The surface that this binder covers is a mostly greasy patch with polar residues around it. Leucines, an alanine and a valine near the end of the chain supply much of the grease, a loop containing a proline and a phenylalanine adds more, and glutamines and an arginine offer hydrogen bonds and charge. The target is Holliday junction resolvase, an enzyme that cuts four-way DNA junctions. The binder is a minibinder of 69 residues.

Target sequence: MRIPILGMDPSMRNWGLAFSHLDLEDGTMDPPTLAVVKTAEEAKGKQVRMNSYDIEQAQTLYGEILPMALASKVIFVEVPHGSQSASGMKGYGMCIGILGALRAQGIPFIEVTESESKKLFAGDRNATKDMMIQAARSWYPTANWPMHGGKINASKAEHMADAIAAIHAGVRTSQFQQLIRLLKAV

Starting binder sequence: LPVRIELHRAEVTLDGNLRVRIRLSDPDGDDDDAEIVVVEVPEDATDGEIEALAAIIRAAARRYARRRQ

Co-folded model of the target and the binder:
Amino acid sequence: MRIPILGMDPSMRNWGLAFSHLDLEDGTMDPPTLAVVKTAEEAKGKQVRMNSYDIEQAQTLYGEILPMALASKVIFVEVPHGSQSASGMKGYGMCIGILGALRAQGIPFIEVTESESKKLFAGDRNATKDMMIQAARSWYPTANWPMHGGKINASKAEHMADAIAAIHAGVRTSQFQQLIRLLKAV
Amino acid sequence: LPVRIELHRAEVTLDGNLRVRIRLSDPDGDDDDAEIVVVEVPEDATDGEIEALAAIIRAAARRYARRRQ
């Protein structure tokens, strides 16, 4: 039995996505389709209202994420952390708001922490972004990694790697293993 | 009469349980006639508890099939 799944790494500016199919018999994932929903940068000049910019960012995130979420049977999310800065708290709040909107549409998800993802996927809860990217590329060398001139775009790839890691950590949770036990018993 | 039993969606509840939505449908029928069965799986479910939940889903599938005859 193969099911469509989605991994997510929430971010106001660069929301990471990994879409794939999971084989419930052997626990393997097909090479994922990777994406980053990148929101518009602030317009140059001062003619754009900041409220409209924030709304456009939220519109972009939700509009791009929703179709992939609807196509998935199980969704894995690395839960965002709050921030001490006002700018970081705005990003956190928008991510939580988008996740809340997805849930309101009846689209539930399994949550994992950054520490769980790093420990379970890279073997080190203190894994660096480069370690996460390297691990993900080792697992899925044929995925659509963002390459330019033979070099990976690390700023996009880190979010894609974290989305993959959320899947790997999520399938190892006791909750997901209980799902497998139930489906096999039916 | 055959019934398709498939995972619709799954999520972890605030209590740490797994809420599983199972779609029941007629494989030869109209998708509009599908029904959803919801079960909650405890985080520490025993083999007996898993089997009891599976039996609930199978019983729901049998009731679905009888209503479609």

In the starting model, the binder's first two strands lie against target residues L179, L182, L183, Q175, I110 and P108. Its first helix reaches target residues R181, L182, A185 and V186. Binder D47 forms a salt bridge with target R181, and the side chain of binder R58 hydrogen-bonds to the backbone of target A185.

Both the structures and the binding changes described here are computed predictions; none of them is a laboratory observation. Each step makes one or two substitutions in the template, the best design so far, and asks what follows.

Step 1: Positions 8 and 43

What happens with H to R at position 8 together with E to Q at position 43? Binder H8, on the first strand, only grazes target K73. Binder E43, in a loop, uses its backbone to hydrogen-bond to target Q178.

Result: The pair is predicted to leave binding about the same, so the template is unchanged. R8 now lies near target G106, I107 and P108, but only lightly. Q43 keeps the backbone hydrogen bond, which does not depend on the side chain; that may be why losing the charge there matters little.

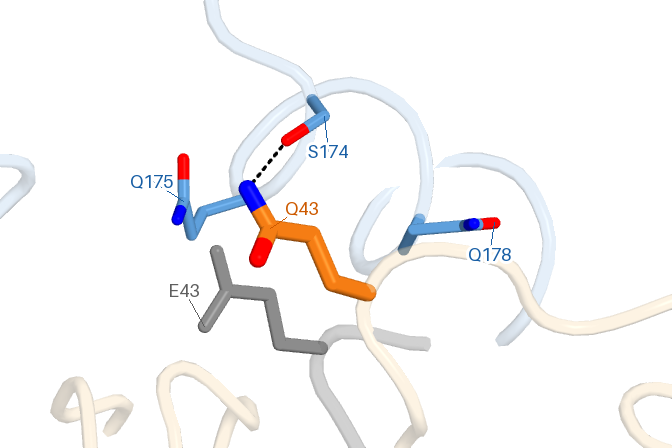
Close-up of E43Q, with the old side chain in gray, the new one in orange and target residues S174, Q175 and Q178 in blue. These views use one predicted model apiece and draw its polar contacts as dashes; the text follows the consensus of the predictions, so the two can differ.

Step 2: Position 44

Next door in the same loop, binder D44 has slight contact with target Q178. Does it matter if this acidic residue becomes a small, uncharged one, D to S at position 44?

Result: No clear change in binding is predicted, and the template stands. S44 touches Q178 as lightly as D44 did. A side chain with so little contact probably has little to lose.

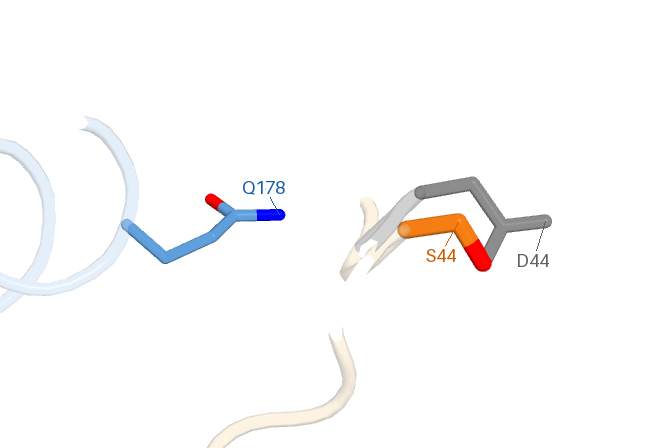
Close-up of D44S beside target residue Q178.

Step 3: Position 9

Binder R9 sits on the first strand and packs against target P108. Could a shorter, greasy side chain do the job as well, with R to V at position 9?

Result: The substitution is predicted to impair binding, and the template keeps R9. V9 still packs on P108 and adds target G106, so the packing contacts do not explain the loss. A plausible reason is that valine gives up arginine's positive charge and its ability to hydrogen-bond.

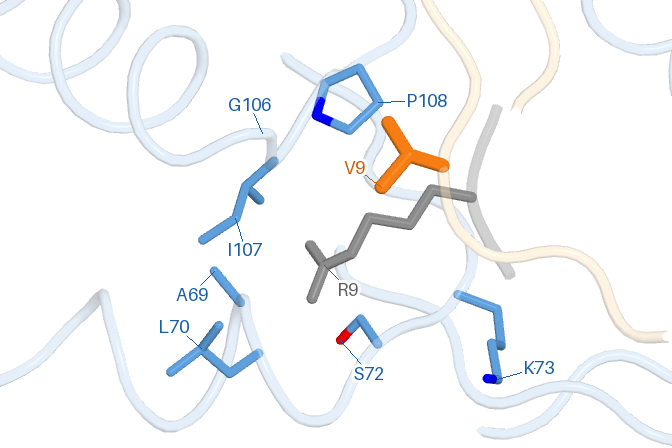
Close-up of R9V with target residues A69, L70, S72, K73, G106, I107 and P108.

Step 4: Position 54

Binder A54 lies on the first helix, against target A185 and V186. Would a larger greasy residue fill this spot better, A to L at position 54?

Result: Binding is predicted to diminish greatly, and the template is kept. The model does not place L54 reliably, so its new contacts cannot be read. The likely problem is size: leucine is much bulkier than alanine, and the helix sits close to the target here.

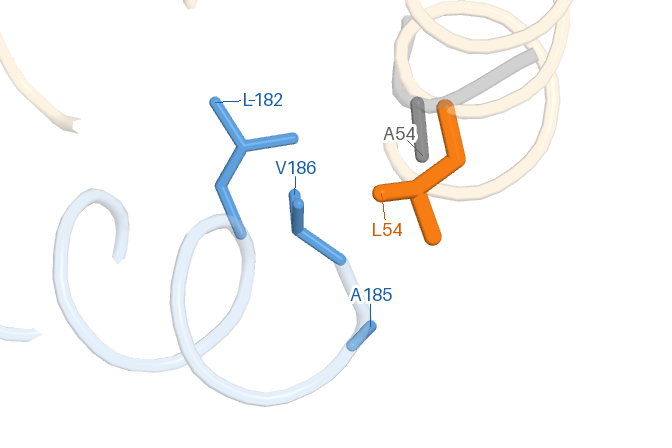
Close-up of A54L with target residues L182, A185 and V186.

Step 5: Positions 11 and 56

Two substitutions come together: E to D at position 11 and I to A at position 56. Binder E11, on the first strand, packs on target P108. Binder I56, on the first helix, has no lasting contact with the target. What does shortening both side chains do?

Result: The pair is predicted to improve binding, and both substitutions enter the template. D11 packs on target F109 as well as P108. Elsewhere, binder L7 gains packing on target I3, and binder L18 on target Q178. A56 still makes no lasting contact. The shorter acid may sit better against the loop, but this step alone cannot divide the credit.

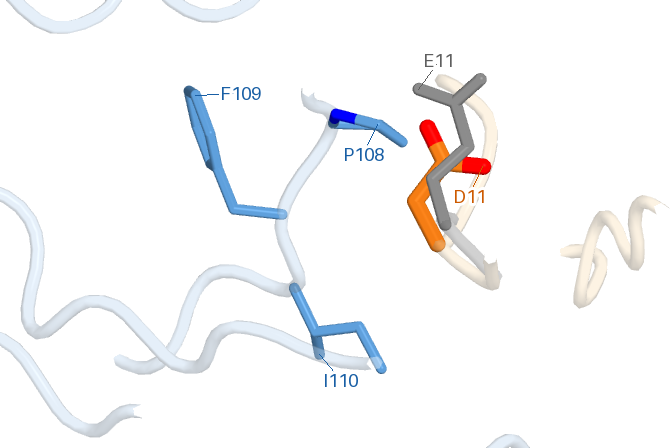
Close-up of E11D with target residues P108, F109 and I110.

Step 6: Position 57

Binder I57, on the first helix, packs on target L182 and V186. Both partners are greasy, so might an aromatic ring serve here, I to F at position 57?

Result: The substitution is predicted to impair binding severely, and I57 stays in the template. F57 reaches the same two target residues, so the contact list does not show what goes wrong. Phenylalanine is larger and flatter than isoleucine, and may fit this space poorly.

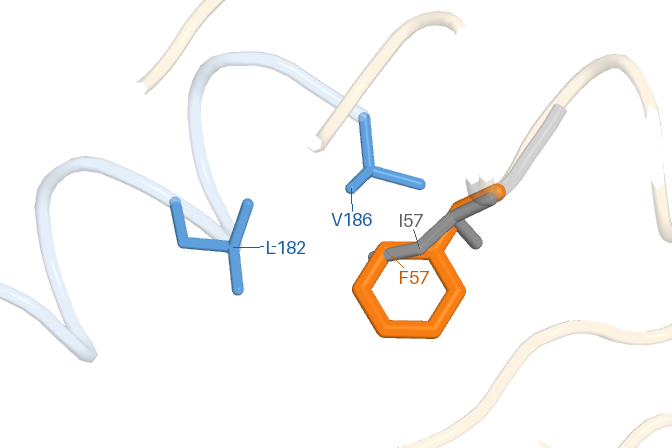
Close-up of I57F with target residues L182 and V186.

Step 7: Positions 45 and 54

A to L at position 54 returns, now in the newer template and joined by A to S at position 45. Binder A45, in the loop before the helix, has light contact with target Q178 and R181. Binder A54 still packs on target A185 and V186. Does the new setting make room for leucine?

Result: A large loss of binding is predicted, and neither substitution is kept. Neither new side chain is placed with confidence. The outcome matches that of A54L alone, which again suggests leucine is too big there; the effect of S45 cannot be separated.

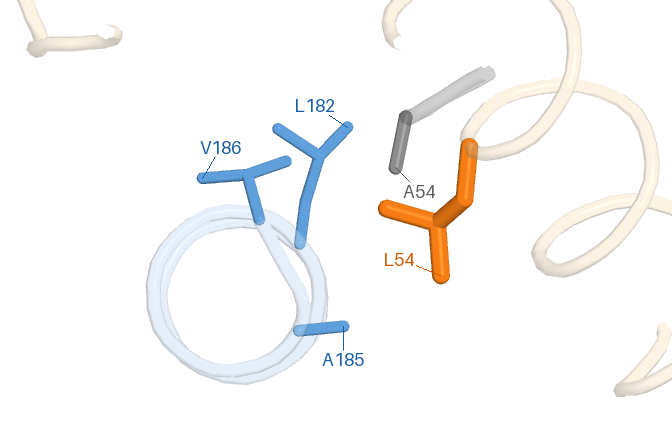
Close-up of A54L, in the design that also carries A45S, with target residues L182, A185 and V186.

Step 8: Position 11 again

What if only one half of step 5 is undone, with D to E at position 11? Binder D11 packs on target P108 and F109, and A56 remains in place.

Result: Going back to glutamate is predicted to diminish binding, so D11 stays in the template. E11 keeps P108 but loses F109, and binder E43 loses a side-chain hydrogen bond to target S174. This comparison isolates position 11: with A56 present, aspartate is favored over glutamate, perhaps because its shorter side chain suits the loop. Whether A56 helps remains open.

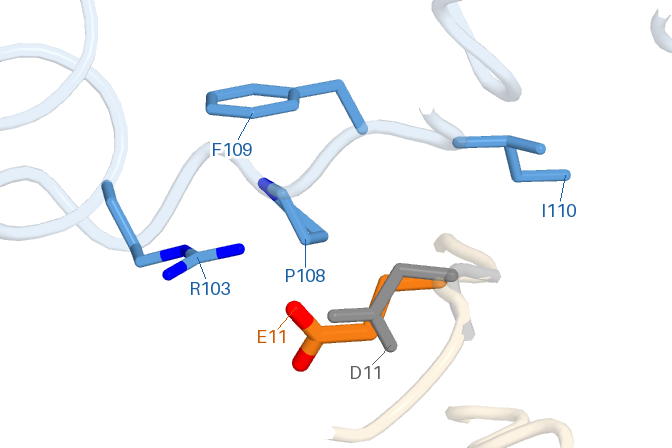
Close-up of D11E with target residues R103, P108, F109 and I110.

Step 9: Position 53

Binder L53, on the first helix, only brushes target L182. Should a greasy residue with so little greasy contact become polar, L to N at position 53?

Result: Yes, according to the model: the substitution is predicted to boost binding, and N53 joins the template. N53 touches L182 no more than L53 did. Binder E43 gains a side-chain hydrogen bond to target Q175, some distance from the change. The direct contacts do not explain the gain; a polar residue may simply suit a position that buries little against the target.

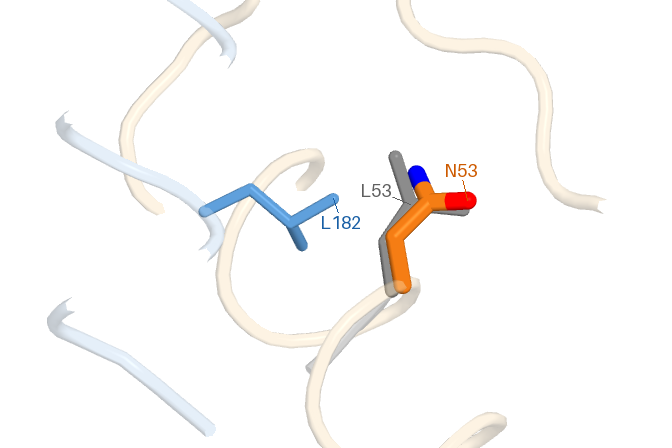
Close-up of L53N beside target residue L182.

Step 10: Position 21

Binder R21, on the second strand, lies near target P108 but makes little of it. What would a broad aromatic side chain do there, R to W at position 21?

Result: Binding is predicted to improve, and W21 is carried forward. The tryptophan packs on P108, and aromatic rings generally pair well with proline. The gain comes despite losses elsewhere: binder L7 no longer packs on target K73, binder A10 loses a backbone hydrogen bond to K73, and binder V41 loses its packing on target Q178.

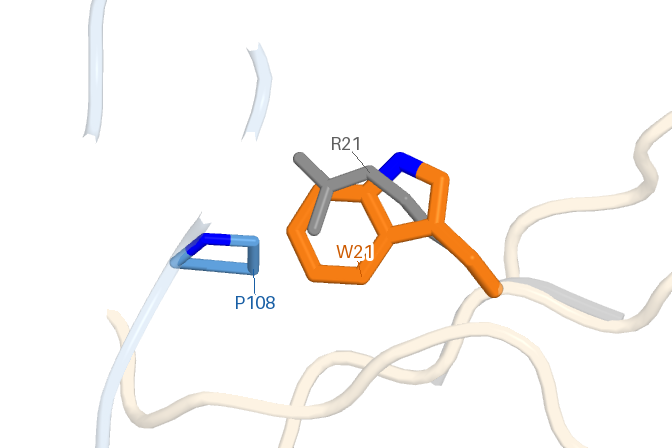
Close-up of R21W beside target residue P108.

Step 11: Position 12

Binder V12, on the first strand, packs on target I110 and Q175. Is there space for a slightly longer greasy residue, V to L at position 12?

Result: Apparently not: the substitution is predicted to impair binding greatly, and the template keeps V12. L12 packs on the same two residues, but binder L18 loses its packing on Q175. The added size probably disturbs a close fit.

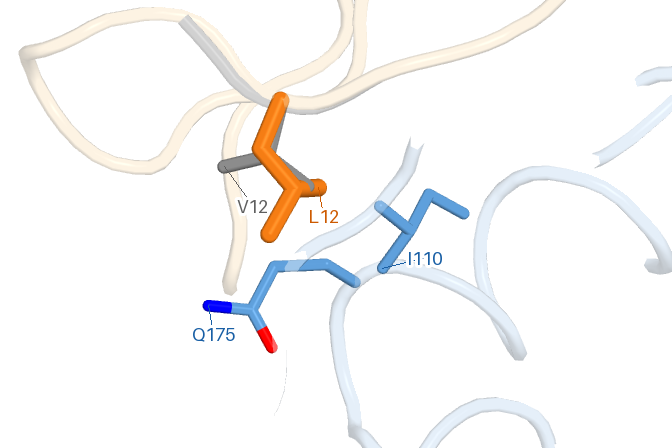
Close-up of V12L with target residues I110 and Q175.

Step 12: Position 39

Binder V39, on the third strand, has marginal contact with target L182. Can a longer, flexible side chain gain more from it, V to M at position 39?

Result: Predicted binding is essentially level, and the template does not change. M39 remains a marginal neighbor of L182, while binder V20 loses its packing there. The extra length seems to find nothing new to hold.

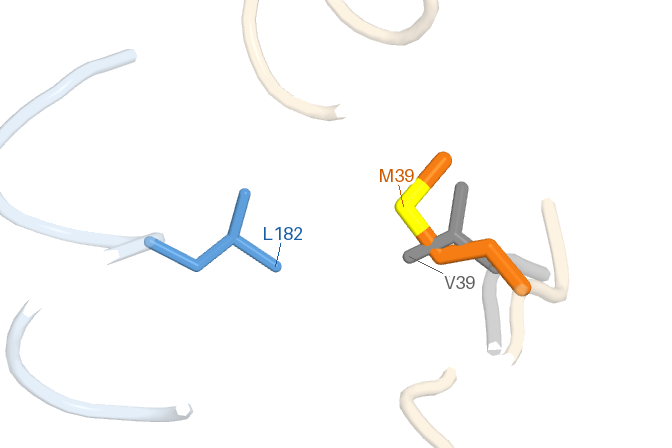
Close-up of V39M beside target residue L182.

Step 13: Position 12 again

Binder V12 still packs on target I110 and Q175. If size is one question here, charge is another: what does V to E at position 12 do?

Result: A severe drop in binding is predicted, and V12 stays. E12 keeps packing on Q175 and its side chain hydrogen-bonds to the backbone of target E111, but it loses I110. It also brings its negative charge close to that of E111, and this repulsion, with the lost greasy contact, probably outweighs the new hydrogen bond.

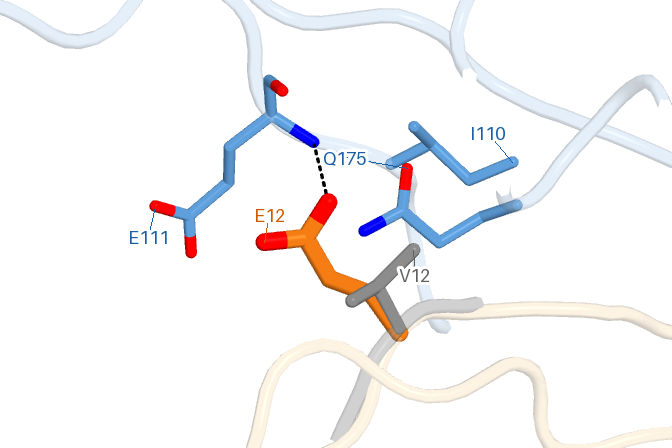
Close-up of V12E with target residues I110, E111 and Q175.

Step 14: Positions 5 and 7

Two first-strand residues change together: I to L at position 5 and L to W at position 7. Binder I5 packs on target V186. Binder L7 packs on target I3, L179 and L183, and its backbone hydrogen-bonds to target K73. Does more greasy surface help?

Result: The pair is predicted to diminish binding greatly, and the template keeps I5 and L7. W7 adds packing on target K73 and V74, while L5 barely meets V186. Binder R9 loses side-chain hydrogen bonds to the backbones of target A69, L70 and S72. The bulky tryptophan may push its surroundings out of place, but the two substitutions are not separated.

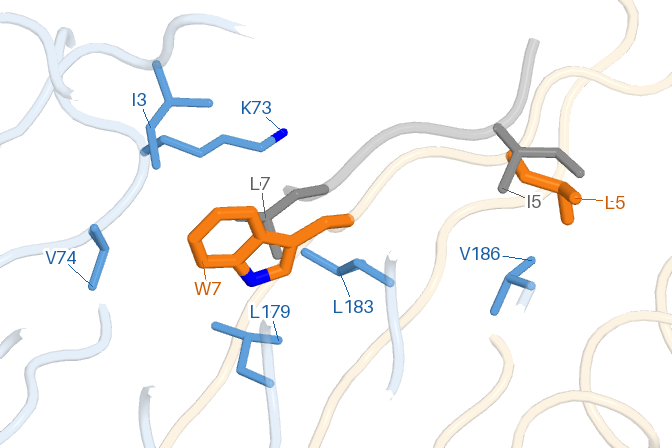
Close-up of L7W and I5L with target residues I3, K73, V74, L179, L183 and V186.

Step 15: Position 53 again

Binder N53 sits lightly beside target L182. Does it matter which polar residue is here, if N becomes K at position 53?

Result: Little difference is predicted, and N53 remains. K53 touches L182 just as lightly, though binder L7 regains packing on target K73. Asparagine and lysine are both polar, which may be what counts at this position.

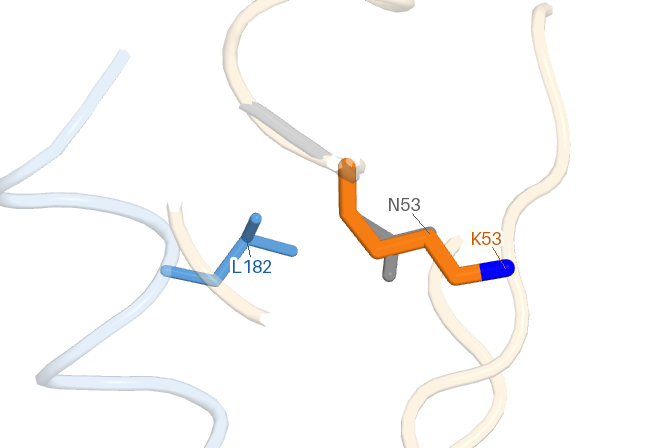
Close-up of N53K beside target residue L182.

Step 16: Positions 11 and 43

Finally, D to G at position 11 is combined with E to S at position 43. Binder D11 packs on target P108 and F109. The side chain of binder E43 hydrogen-bonds to target S174 and Q175, and its backbone to target Q178. Can both side chains be trimmed?

Result: The model sees no clear change, and the template is retained. G11 has only faint contact with the loop, and S43 keeps its packing on Q175 and the backbone hydrogen bond but not the side-chain ones. New backbone hydrogen bonds link binder A10 to target K73 and binder V12 to target F109. These may offset the losses, though the separate effects are unknown.

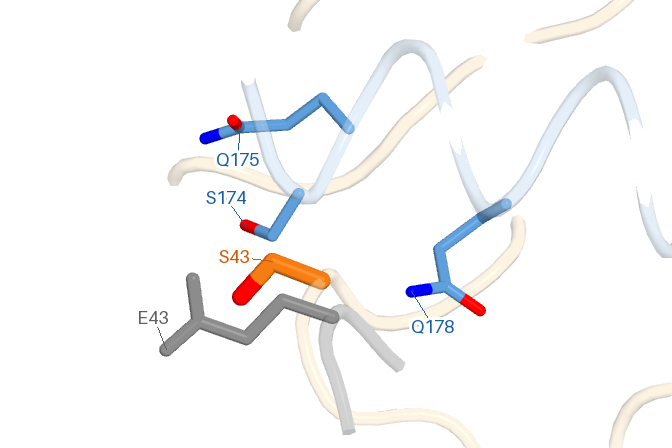
Close-up of E43S with target residues S174, Q175 and Q178.

The best design overall is the template from step 10. It carries E11D, I56A, L53N and R21W, and is predicted to bind far better than the start.

Final binder sequence: LPVRIELHRADVTLDGNLRVWIRLSDPDGDDDDAEIVVVEVPEDATDGEIEANAAAIRAAARRYARRRQ

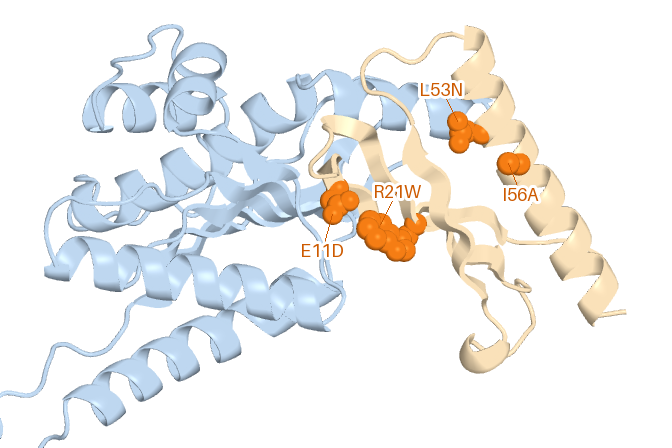
The whole final complex, with the target in pale blue, the binder in pale orange and the side chains that differ from the start as orange spheres.

What this target wants from a binder

The predictions favor a compact greasy core, closely fitted. Position 12 wants valine: both the larger leucine and the charged glutamate are predicted to be costly. Position 54 wants a residue as small as alanine against target A185 and V186, and position 57 favors isoleucine over phenylalanine. Isoleucine at position 5 and leucine at position 7 are best kept as a pair, since their separate roles are untested.

Around the target's P108 loop, the predictions favor tryptophan at position 21 and arginine rather than valine at position 9. At position 11 they favor aspartate over glutamate; glycine was tried only alongside another substitution, so its own effect is unclear.

Position 53 favors polar residues over leucine. Positions 39 and 44 tolerate the substitutions tried, and position 43 appears tolerant too, though it was only changed in pairs. The salt bridge from binder D47 to target R181 and the hydrogen bond from binder R58 to target A185 persist in the final model; they are sensible to keep, but were never tested.

The main things to avoid are added bulk where the fit is already close, and negative charge near target E111. More contact is not always better: several substitutions that kept or even added packing are still predicted to weaken binding.